The antibody Fv covered a patch of archaeal acylphosphatase made up of β-strands, their adjoining loops and a small part of a helix. All structures and binding outcomes described here were computed rather than measured.

Target sequence: MNEEKRVEIKVFGLVQGVFFRASTRDVGRKLGLKGTVRNMNDGSVEIIAEGTEEKLSKLIKFAKQGPPSAEVYDVQVTWIQAKGDMTYFGISF

Starting Fv: VH: QVQLVQSGAEVKKPGASVKVSCKASGYTFTDYEINWMRQAPGQGLEWMGWINPKSRNTTYADKFQGRVTFTLDTSISTAYMELSRLRSDDTAVYYCARLPPKRRGFDYWGQGTLVTVSS VL: DVVMTQSPLSLPVTLGQPASISCRSSQSALTSKGKNNLHWYLQKPGQSPQLLIYLGSNRYSGVPDRFSGSGSGTDFTLKISRVEAEDVGVYYCMQILNNRFTFGQGTKLEIK

Computed backbone of the complex, before any changes:
């Protein structure tokens, strides 16, 4: 159960311009996850992260709530095999 | 007084394209998303997608992906919808509507633009 | 995909009597803030749609207080306490989910 996994998370709602990316980065770093977070052209936020299933599940729980200024409508999660290509959790364009 | 004024009715042949304009006035154009809907004769409302004038982000309904393009001219507070490869079942009234911040429903709508596609 | 189901699709009503329109969604309209992202519109004959109710229960500015919205999650109701002639038209619910918008089929309200 400590095997590294990868999630691709898409967060919909009032989620851009509300510090979602910065908050996700901070949560990911505290959890010891590698990954990235970015705004998407459809108004969603994309989070890609690698780590243990336990830590990734905590990140997903955060994404379902979002930071205080956000209003999350839905979160779509895809689990896949870790690729090992992620770096220190950061914001990407 | 908020107003959305659309371009006039169009008659097109199958395979052509149509570009409908939506000119906004009475508010700060870049503060509100523009959504496009259509309504075939005797049918219900169908959402086509949206464009955010500030970010230029867009979403197109799956049915129209690859056939519809939303553009803007912010200097004249105007949104455009272009639908290509027209078919007879694209005959409809096309509406623009603005969406306020926090997405509290479409509070103002254009008057509608009838597009007739006939062979 | 969200499926929105309105009932009834045709609603003949006597002037001065109440009317009730149901909207059911295949997916919950609740957001992380506990708001229902479900809205109601009226399209009067020959006119563009107009907003009546936003976020499940809030009357839009200028909408008479005889209109009310209720419900949560997947089940919503629009009520007109006393139908007037100007209320004739087609009523639509709409849900916002996944940054996409889905209309119900419409309910045609007529005076009988």
């Amino acid at each position: 159960m400590n095997e590294e996994k990868r999630v691709e998370i898409k967060v919909f709602g009032l989620v851009q311009g509300v510090f979602f990316r910065a908050s996700t980065r901070d949560v990911g770093r505290k959890l010891g996850l590698k990954g990235t977070v970015r705004n998407m052209n459809d108004g969603s936020v994309e989070i890609i992260a690698e780590g243990t299933e336990e830590k990734l599940s905590k990140l997903i729980k955060f994404a379902k709530q979002g930071p205080p200024s956000a209003e999350v409508y839905d979160v779509q999660v895809t689990w896949i095999q870790a690729k090992g290509d992620m770096t220190y959790f950061g914001i990407s364009f | 007084q908020v107003q959305l004024v659309q371009s006039g009715a169009e008659v097109k042949k199958p395979g052509a394209s149509v570009k409908v304009s939506c000119k906004a006035s009475g508010y700060t154009f870049t503060d509100y998303e523009i959504n496009w809907m259509r309504q075939a004769p005797g049918q219900g409302l169908e959402w086509m997608g949206w464009i955010n004038p500030k970010s230029r982000n867009t979403t197109y309904a799956d049915k129209f992906q690859g056939r519809v393009t939303f553009t803007l001219d912010t200097s004249i507070s105007t949104a455009y919808m272009e639908l290509s490869r027209l078919r007879s079942d694209d005959t409809a009234v096309y509406y623009c509507a603005r969406l306020p911040p926090k997405r509290r429903g479409f509070d103002y709508w254009g008057q509608g633009t009838l597009v007739t596609v006939s062979s | 995909d969200v499926v929105m189901t309105q009932s009834p699709l045709s609603l003949p009503v006597t002037l001065g009597q109440p009317a009730s329109i149901s909207c059911r969604s295949s997916q919950s309209a609740l957001t992380s803030k506990g708001k229902n992202n479900l809205h109601w519109y009226l399209q009067k004959p020959g006119q563009s749609p107009q907003l009546l109710i936003y976020l499940g229960s809030n009357r839009y500015s200028g909408v008479p207080d005889r209109f009310s919205g209720s419900g949560s999650g997947t089940d919503f109701t629009l009520k007109i306490s006393r139908v007037e002639a100007e209320d004739v038209g087609v009523y639509y619910c709409m849900q916002i989910l996944n940054n996409r918008f889905t209309f119900g089929q419409g309910t045609k309200l007529e005076i009988k």

Numbering runs sequentially along each chain. Binder residues are marked heavy-chain or light-chain, and unmarked residues belong to the target. Each mutant was compared with the working design, initially the starting Fv.

Light-chain S32W+N98R replaced a serine hydrogen-bonded to the Val72 backbone and an asparagine touching Phe12 and Asp74. Predicted binding was reduced. The mutant could not be placed reliably on the target, so crowding by the larger side chains was only a possibility.

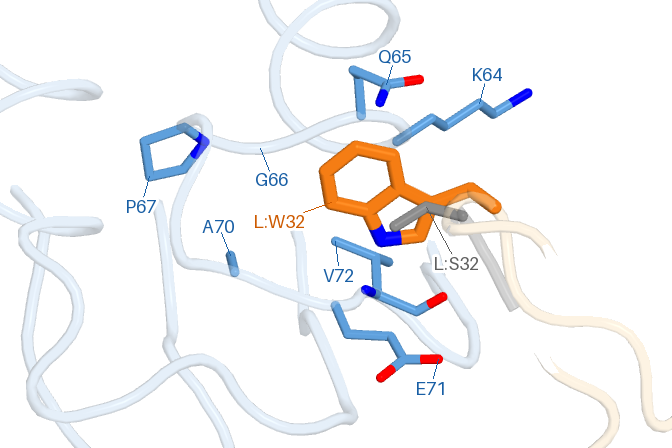
Light-chain S32W overlaid on the earlier pose near Glu71 and Val72, with the old side chain gray, the new one orange and target residues blue. Only one of the repeated predictions is pictured each time, with dashes for its possible hydrogen bonds; some don't hold up in repeat predictions, and the text doesn't count them.

Heavy-chain W50Y changed a CDR-H2 tryptophan that rested against Asp42. The mutation was predicted to weaken binding. No dependable pose emerged, leaving the cause unclear.

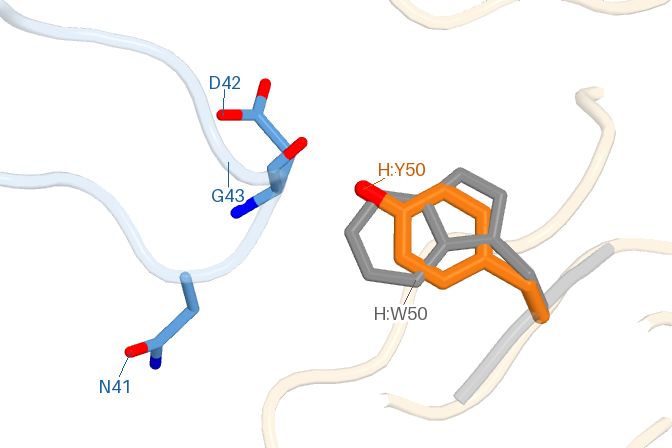
Heavy-chain W50Y overlaid on the earlier pose beside Asn41, Asp42 and Gly43.

Light-chain K33L replaced a CDR-L1 lysine that touched Glu71 and hydrogen-bonded to the Pro68 backbone. Predicted affinity was higher, and this became the working design. In a shifted pose, the leucine lay against Lys64, Val72, Tyr73 and Asp74, while heavy-chain Arg104 reached Tyr73. A nonpolar side chain probably suited Val72 and the hydrocarbon stem of Lys64 better than a positive one.

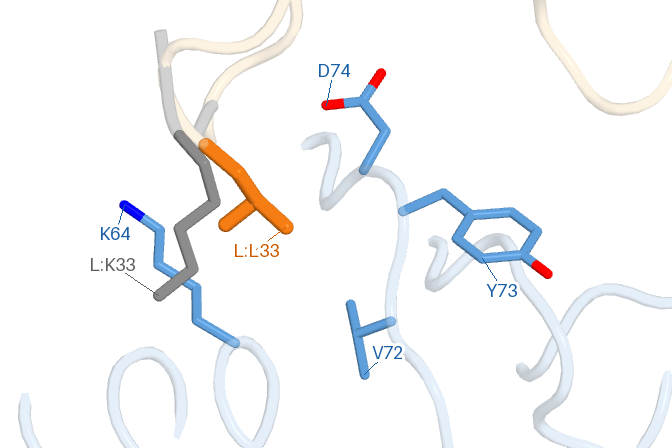
Light-chain K33L near Lys64 and Val72, with the old binder overlaid on the new pose.

Heavy-chain R104T removed the CDR-H3 arginine that now packed against and hydrogen-bonded to Tyr73. It was predicted to be damaging. Threonine kept no stable contact, presumably because it was too short.

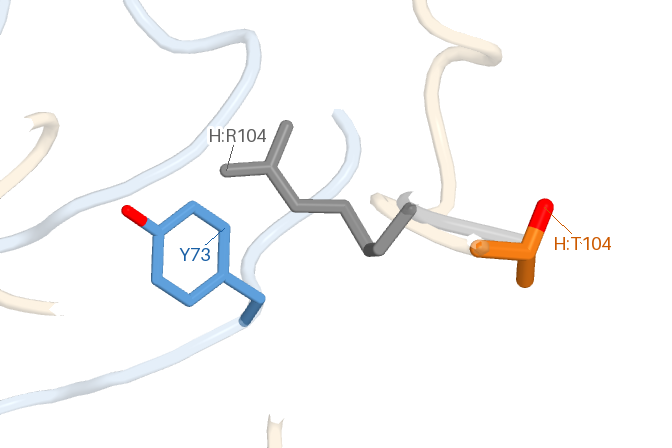
Heavy-chain R104T beside Tyr73.

Heavy-chain S55A+R103L changed a serine hydrogen-bonded to Gln16 and an arginine that by then had no persistent contact. Predicted binding was greatly improved, and both mutations were kept. The alanine still touched Gln16, and the leucine had no regular partner. Heavy-chain Arg104 gained a salt bridge to Glu71, and heavy-chain Pro101 met Leu14. The benefit may therefore have been indirect, and neither mutation could be credited alone.

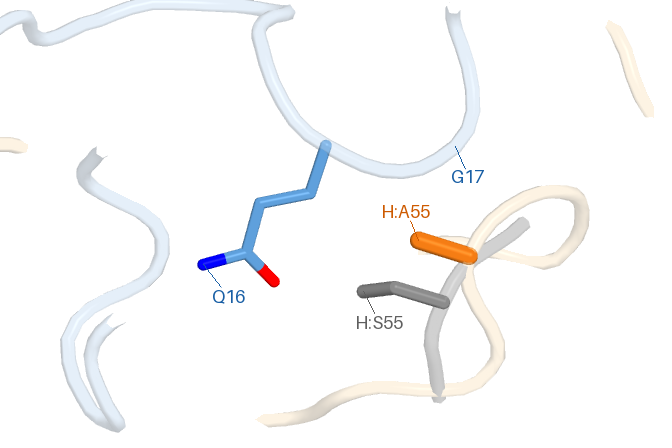
Heavy-chain S55A beside Gln16 and Gly17.

Heavy-chain T58S + light-chain T31S trimmed a threonine that grazed Asn41 and another that contacted Asp74 and the Tyr73 backbone. The pair was predicted to be advantageous and was carried forward. Both serines preserved those contacts, while heavy-chain Thr59 and light-chain Asn37 gained hydrogen bonds to the backbones of Asn41 and Tyr73, respectively. Losing one or both methyl groups perhaps let neighbouring residues settle.

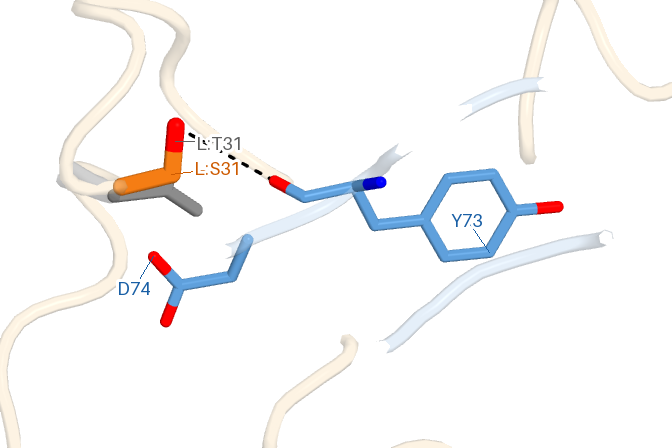
Light-chain T31S beside Tyr73 and Asp74.

Heavy-chain W50K replaced the tryptophan lying on Asp42 and Gly43. Predicted binding was essentially unchanged, and the working design kept tryptophan. Lysine formed no lasting contact, even with acidic Asp42, but new contacts elsewhere with Leu14, Gln16 and Gly43 may have compensated.

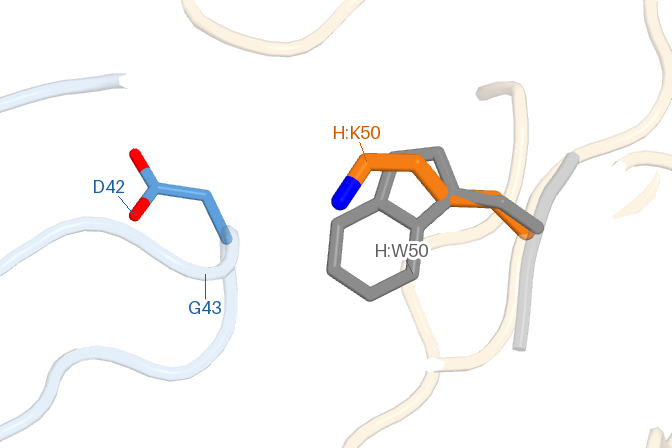
Heavy-chain W50K beside Asp42 and Gly43.

Heavy-chain P101D + light-chain S32I altered a proline touching Leu14 and Glu71 and a serine hydrogen-bonded to Asp74 and the Val75 backbone. Predicted affinity was much lower. The aspartate sat near Glu71, which lost its salt bridges to the heavy chain. The isoleucine touched Lys64 and Val75 but hydrogen-bonded only through its backbone. Charge repulsion and the missing hydroxyl could each have contributed.

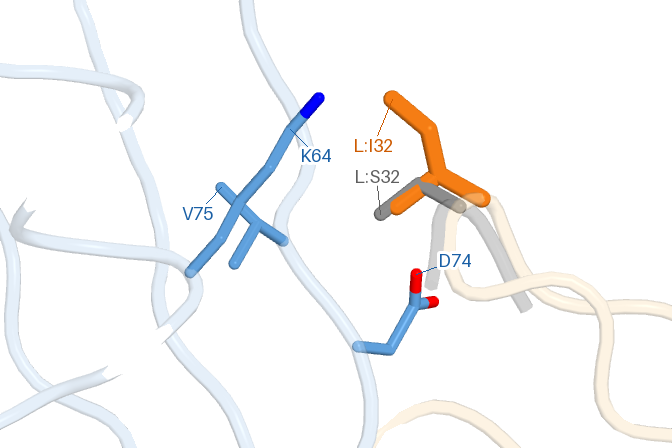
Light-chain S32I among Lys64, Asp74 and Val75.

Heavy-chain R104D reversed the charge of the arginine that paired with Glu71, hydrogen-bonded to the Val72 backbone and leaned on Tyr73. It was predicted to weaken binding severely. Aspartate retained only the Tyr73 contact, and its negative charge was probably ill suited to the surroundings of Glu71.

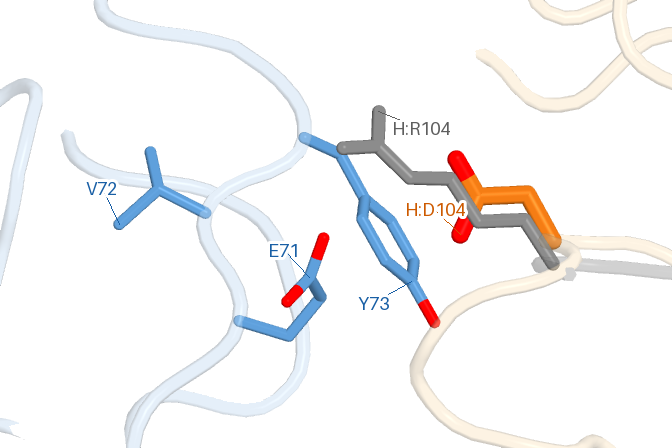
Heavy-chain R104D with Glu71, Val72 and Tyr73.

Light-chain I96D replaced a CDR-L3 isoleucine packed against Tyr73. Predicted binding was sharply reduced. The aspartate touched and hydrogen-bonded to Tyr73, but heavy-chain Arg104 let go of Glu71 and Val72. The new bond probably could not repay those losses or the cost of partly burying a charge.

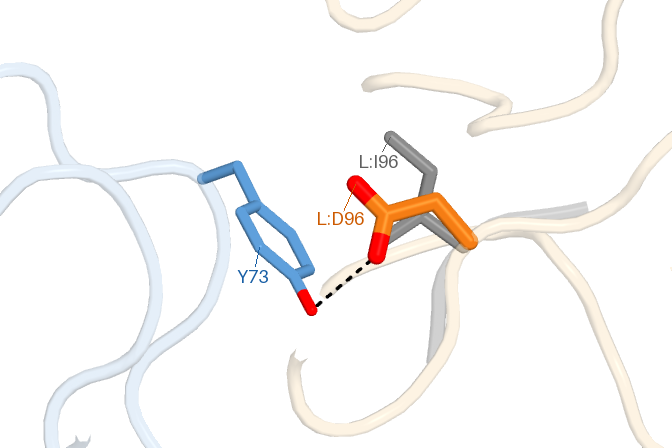
Light-chain I96D beside Tyr73.

Light-chain S31H+L33W enlarged the serine contacting Tyr73 and Asp74 and the leucine resting on Lys64 and Val72. The combination was predicted to be highly damaging. No trustworthy pose was obtained, although one or both rings may have been too bulky for CDR-L1 to lie along the target strand.

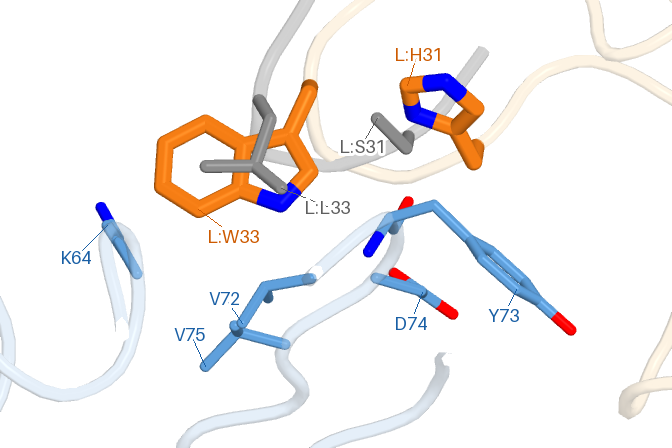
Light-chain S31H+L33W with Lys64, Val72, Tyr73 and Asp74.

Heavy-chain R104K conserved the charge of the arginine engaging Glu71, Val72 and Tyr73. Predicted affinity was lower. Lysine held none of these consistently, and CDR-H2 contacts moved toward Leu14. Charge alone thus seemed insufficient without arginine's reach and flat, hydrogen-bonding guanidinium group.

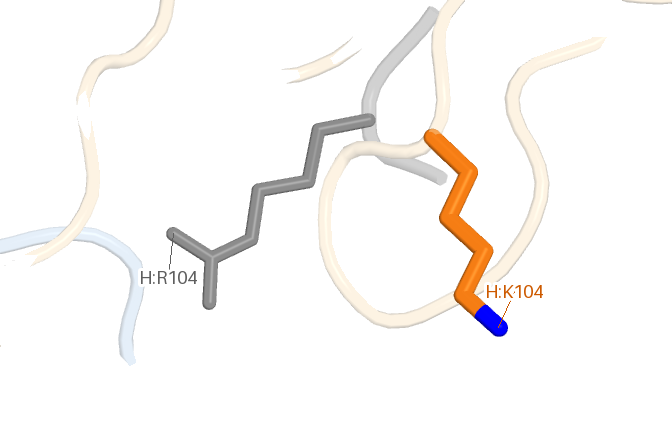
Heavy-chain R104K, with the old binder overlaid on the new pose and no target residue near enough to draw.

Heavy-chain P101Y exchanged the CDR-H3 proline lying against Leu14 and Glu71. It was predicted to be tolerated, without clear gain, and was not adopted. Tyrosine touched the same residues, suggesting room for a larger uncharged side chain.

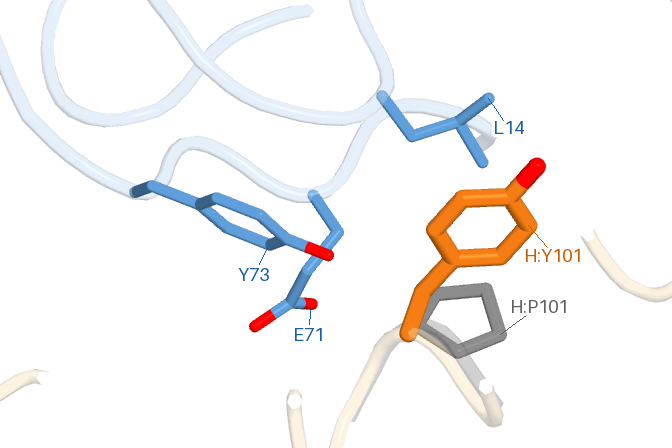
Heavy-chain P101Y with Leu14, Glu71 and Tyr73.

Heavy-chain A55G + light-chain L33I changed the alanine touching Gln16 and the leucine touching Lys64 and Val72. Together they were predicted to weaken binding. Isoleucine kept the leucine's partners, whereas glycine lost Gln16. The missing methyl group or a looser loop was a plausible cause, though isoleucine's different branching could not be excluded.

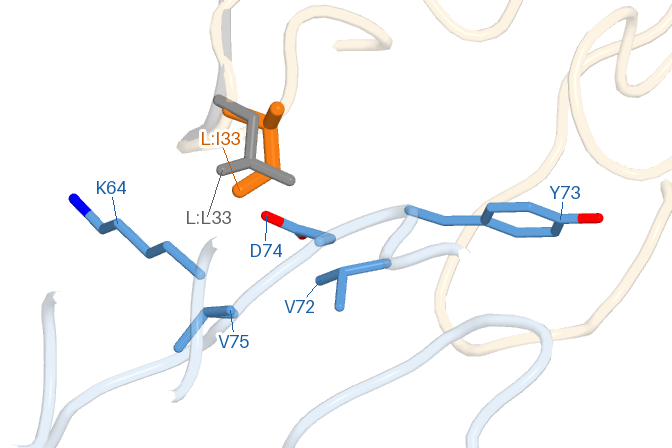
Light-chain L33I near Lys64 and Val72.

Heavy-chain N57S+R104N shortened an asparagine hydrogen-bonded to Gln16 and the arginine spanning Glu71 to Tyr73. Predicted binding was greatly reduced. The serine maintained the Gln16 bond, but the new asparagine reached only Tyr73, and heavy-chain Trp50 left Asp42 and Gly43. Given the single mutants, losing arginine probably accounted for at least part of the decline.

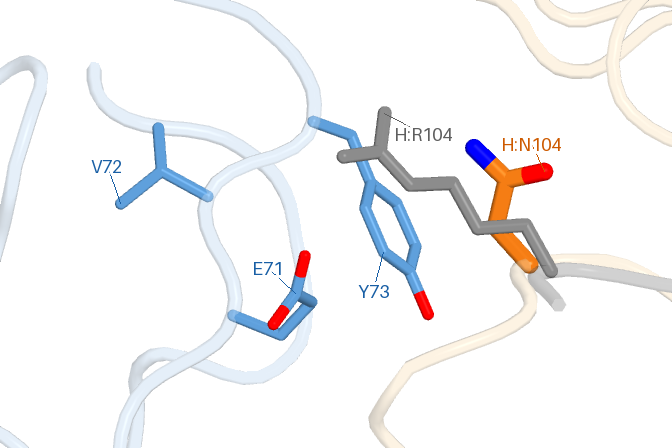
Heavy-chain R104N with Glu71, Val72 and Tyr73.

Heavy-chain A55Q + light-chain S32A replaced the alanine against Gln16 and the serine bonded to Asp74 and Val75. This mutant had far lower predicted affinity. The pose moved, leaving the glutamine brushing Gly13 and Gly43, the new alanine packed against and backbone-bonded to Val75, and heavy-chain Asn57 without its Gln16 bond. Added bulk, the lost hydroxyl or both may have displaced the Fv.

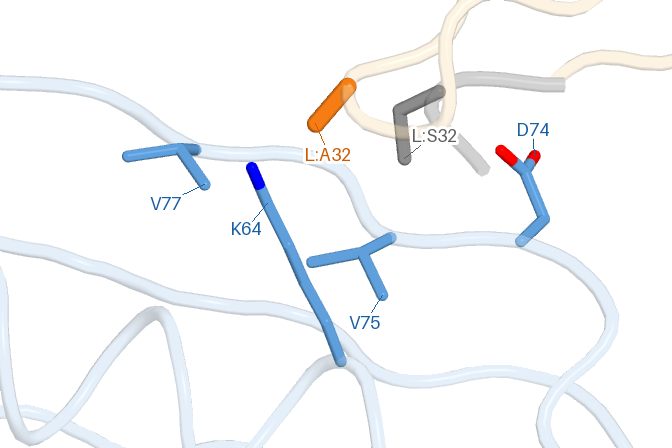
Light-chain S32A near Lys64, Asp74 and Val75.

Light-chain N98P+N99H changed adjacent asparagines on Phe12, the first hydrogen-bonded to Gln76 and the second to the Gly13 and Asp42 backbones. The pair was predicted to be severely damaging. Proline kept Phe12 but lost Gln76, while histidine kept Gly13 and met Tyr73 but lost Phe12 and Asp42. The small amides apparently fitted these polar partners better, though their separate roles were unresolved.

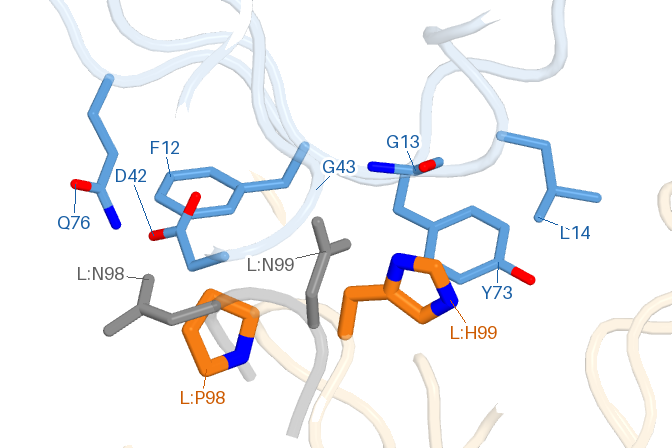
Light-chain N98P+N99H with Phe12, Gly13, Asp42, Tyr73 and Gln76.

Heavy-chain W50P + light-chain I96R replaced the tryptophan on Asp42 and Gly43 and the isoleucine on Tyr73. Predicted binding was reduced. Proline made no stable contact, and although the new arginine touched Tyr73, other binder residues lost hydrogen bonds to the Val72 and Tyr73 backbones. Backbone strain from proline or a bulky charge beside Tyr73 could have been responsible.

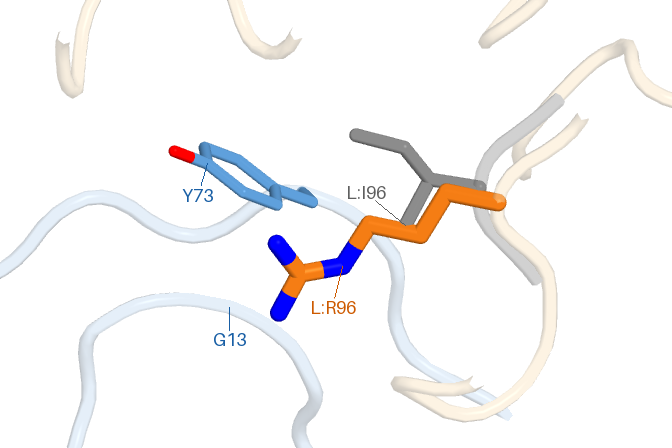
Light-chain I96R beside Gly13 and Tyr73.

The best design overall combined heavy-chain S55A+T58S+R103L with light-chain T31S+K33L. Its interface was modelled with confidence, and its predicted binding was greatly improved over the starting Fv.

Final Fv: VH: QVQLVQSGAEVKKPGASVKVSCKASGYTFTDYEINWMRQAPGQGLEWMGWINPKARNSTYADKFQGRVTFTLDTSISTAYMELSRLRSDDTAVYYCARLPPKLRGFDYWGQGTLVTVSS VL: DVVMTQSPLSLPVTLGQPASISCRSSQSALSSLGKNNLHWYLQKPGQSPQLLIYLGSNRYSGVPDRFSGSGSGTDFTLKISRVEAEDVGVYYCMQILNNRFTFGQGTKLEIK

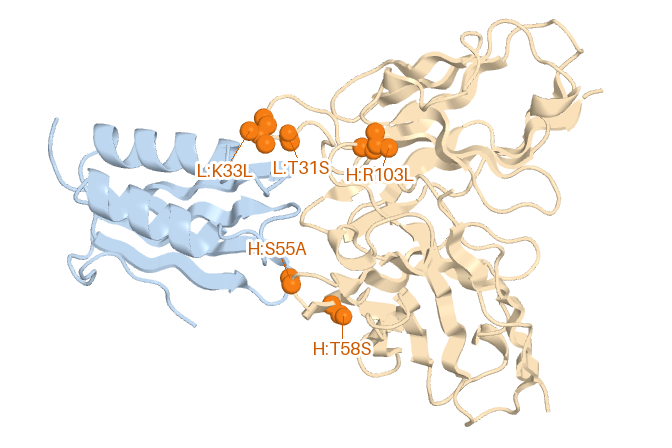
The final complex, with the target pale blue, the binder pale orange and side chains that differ from the start as orange spheres.

Overall, the predictions favored a binder that gripped the target from Glu71 to Val75 through both side chains and backbone. The clearest preferences came from single mutants: heavy-chain Arg104 to span Glu71, Val72 and Tyr73, nonpolar light-chain Ile96 against Tyr73, and light-chain Leu33 rather than lysine beside Lys64 and Val72. Paired mutations pointed less directly to small hydroxyl side chains at light-chain positions 31 and 32, asparagines at light-chain 98 and 99 over Phe12, and heavy-chain Ala55 against Gln16, accompanied by heavy-chain Leu103. Heavy-chain position 101 accepted proline or tyrosine, and heavy-chain position 50 accepted lysine, although tyrosine there was disfavored in the starting Fv.

The predictions argued against acidic residues near Glu71, charged replacements for light-chain Ile96 and bulky rings at light-chain positions 31 to 33. They also disfavored every substitute tried for heavy-chain Arg104, even one that kept its charge.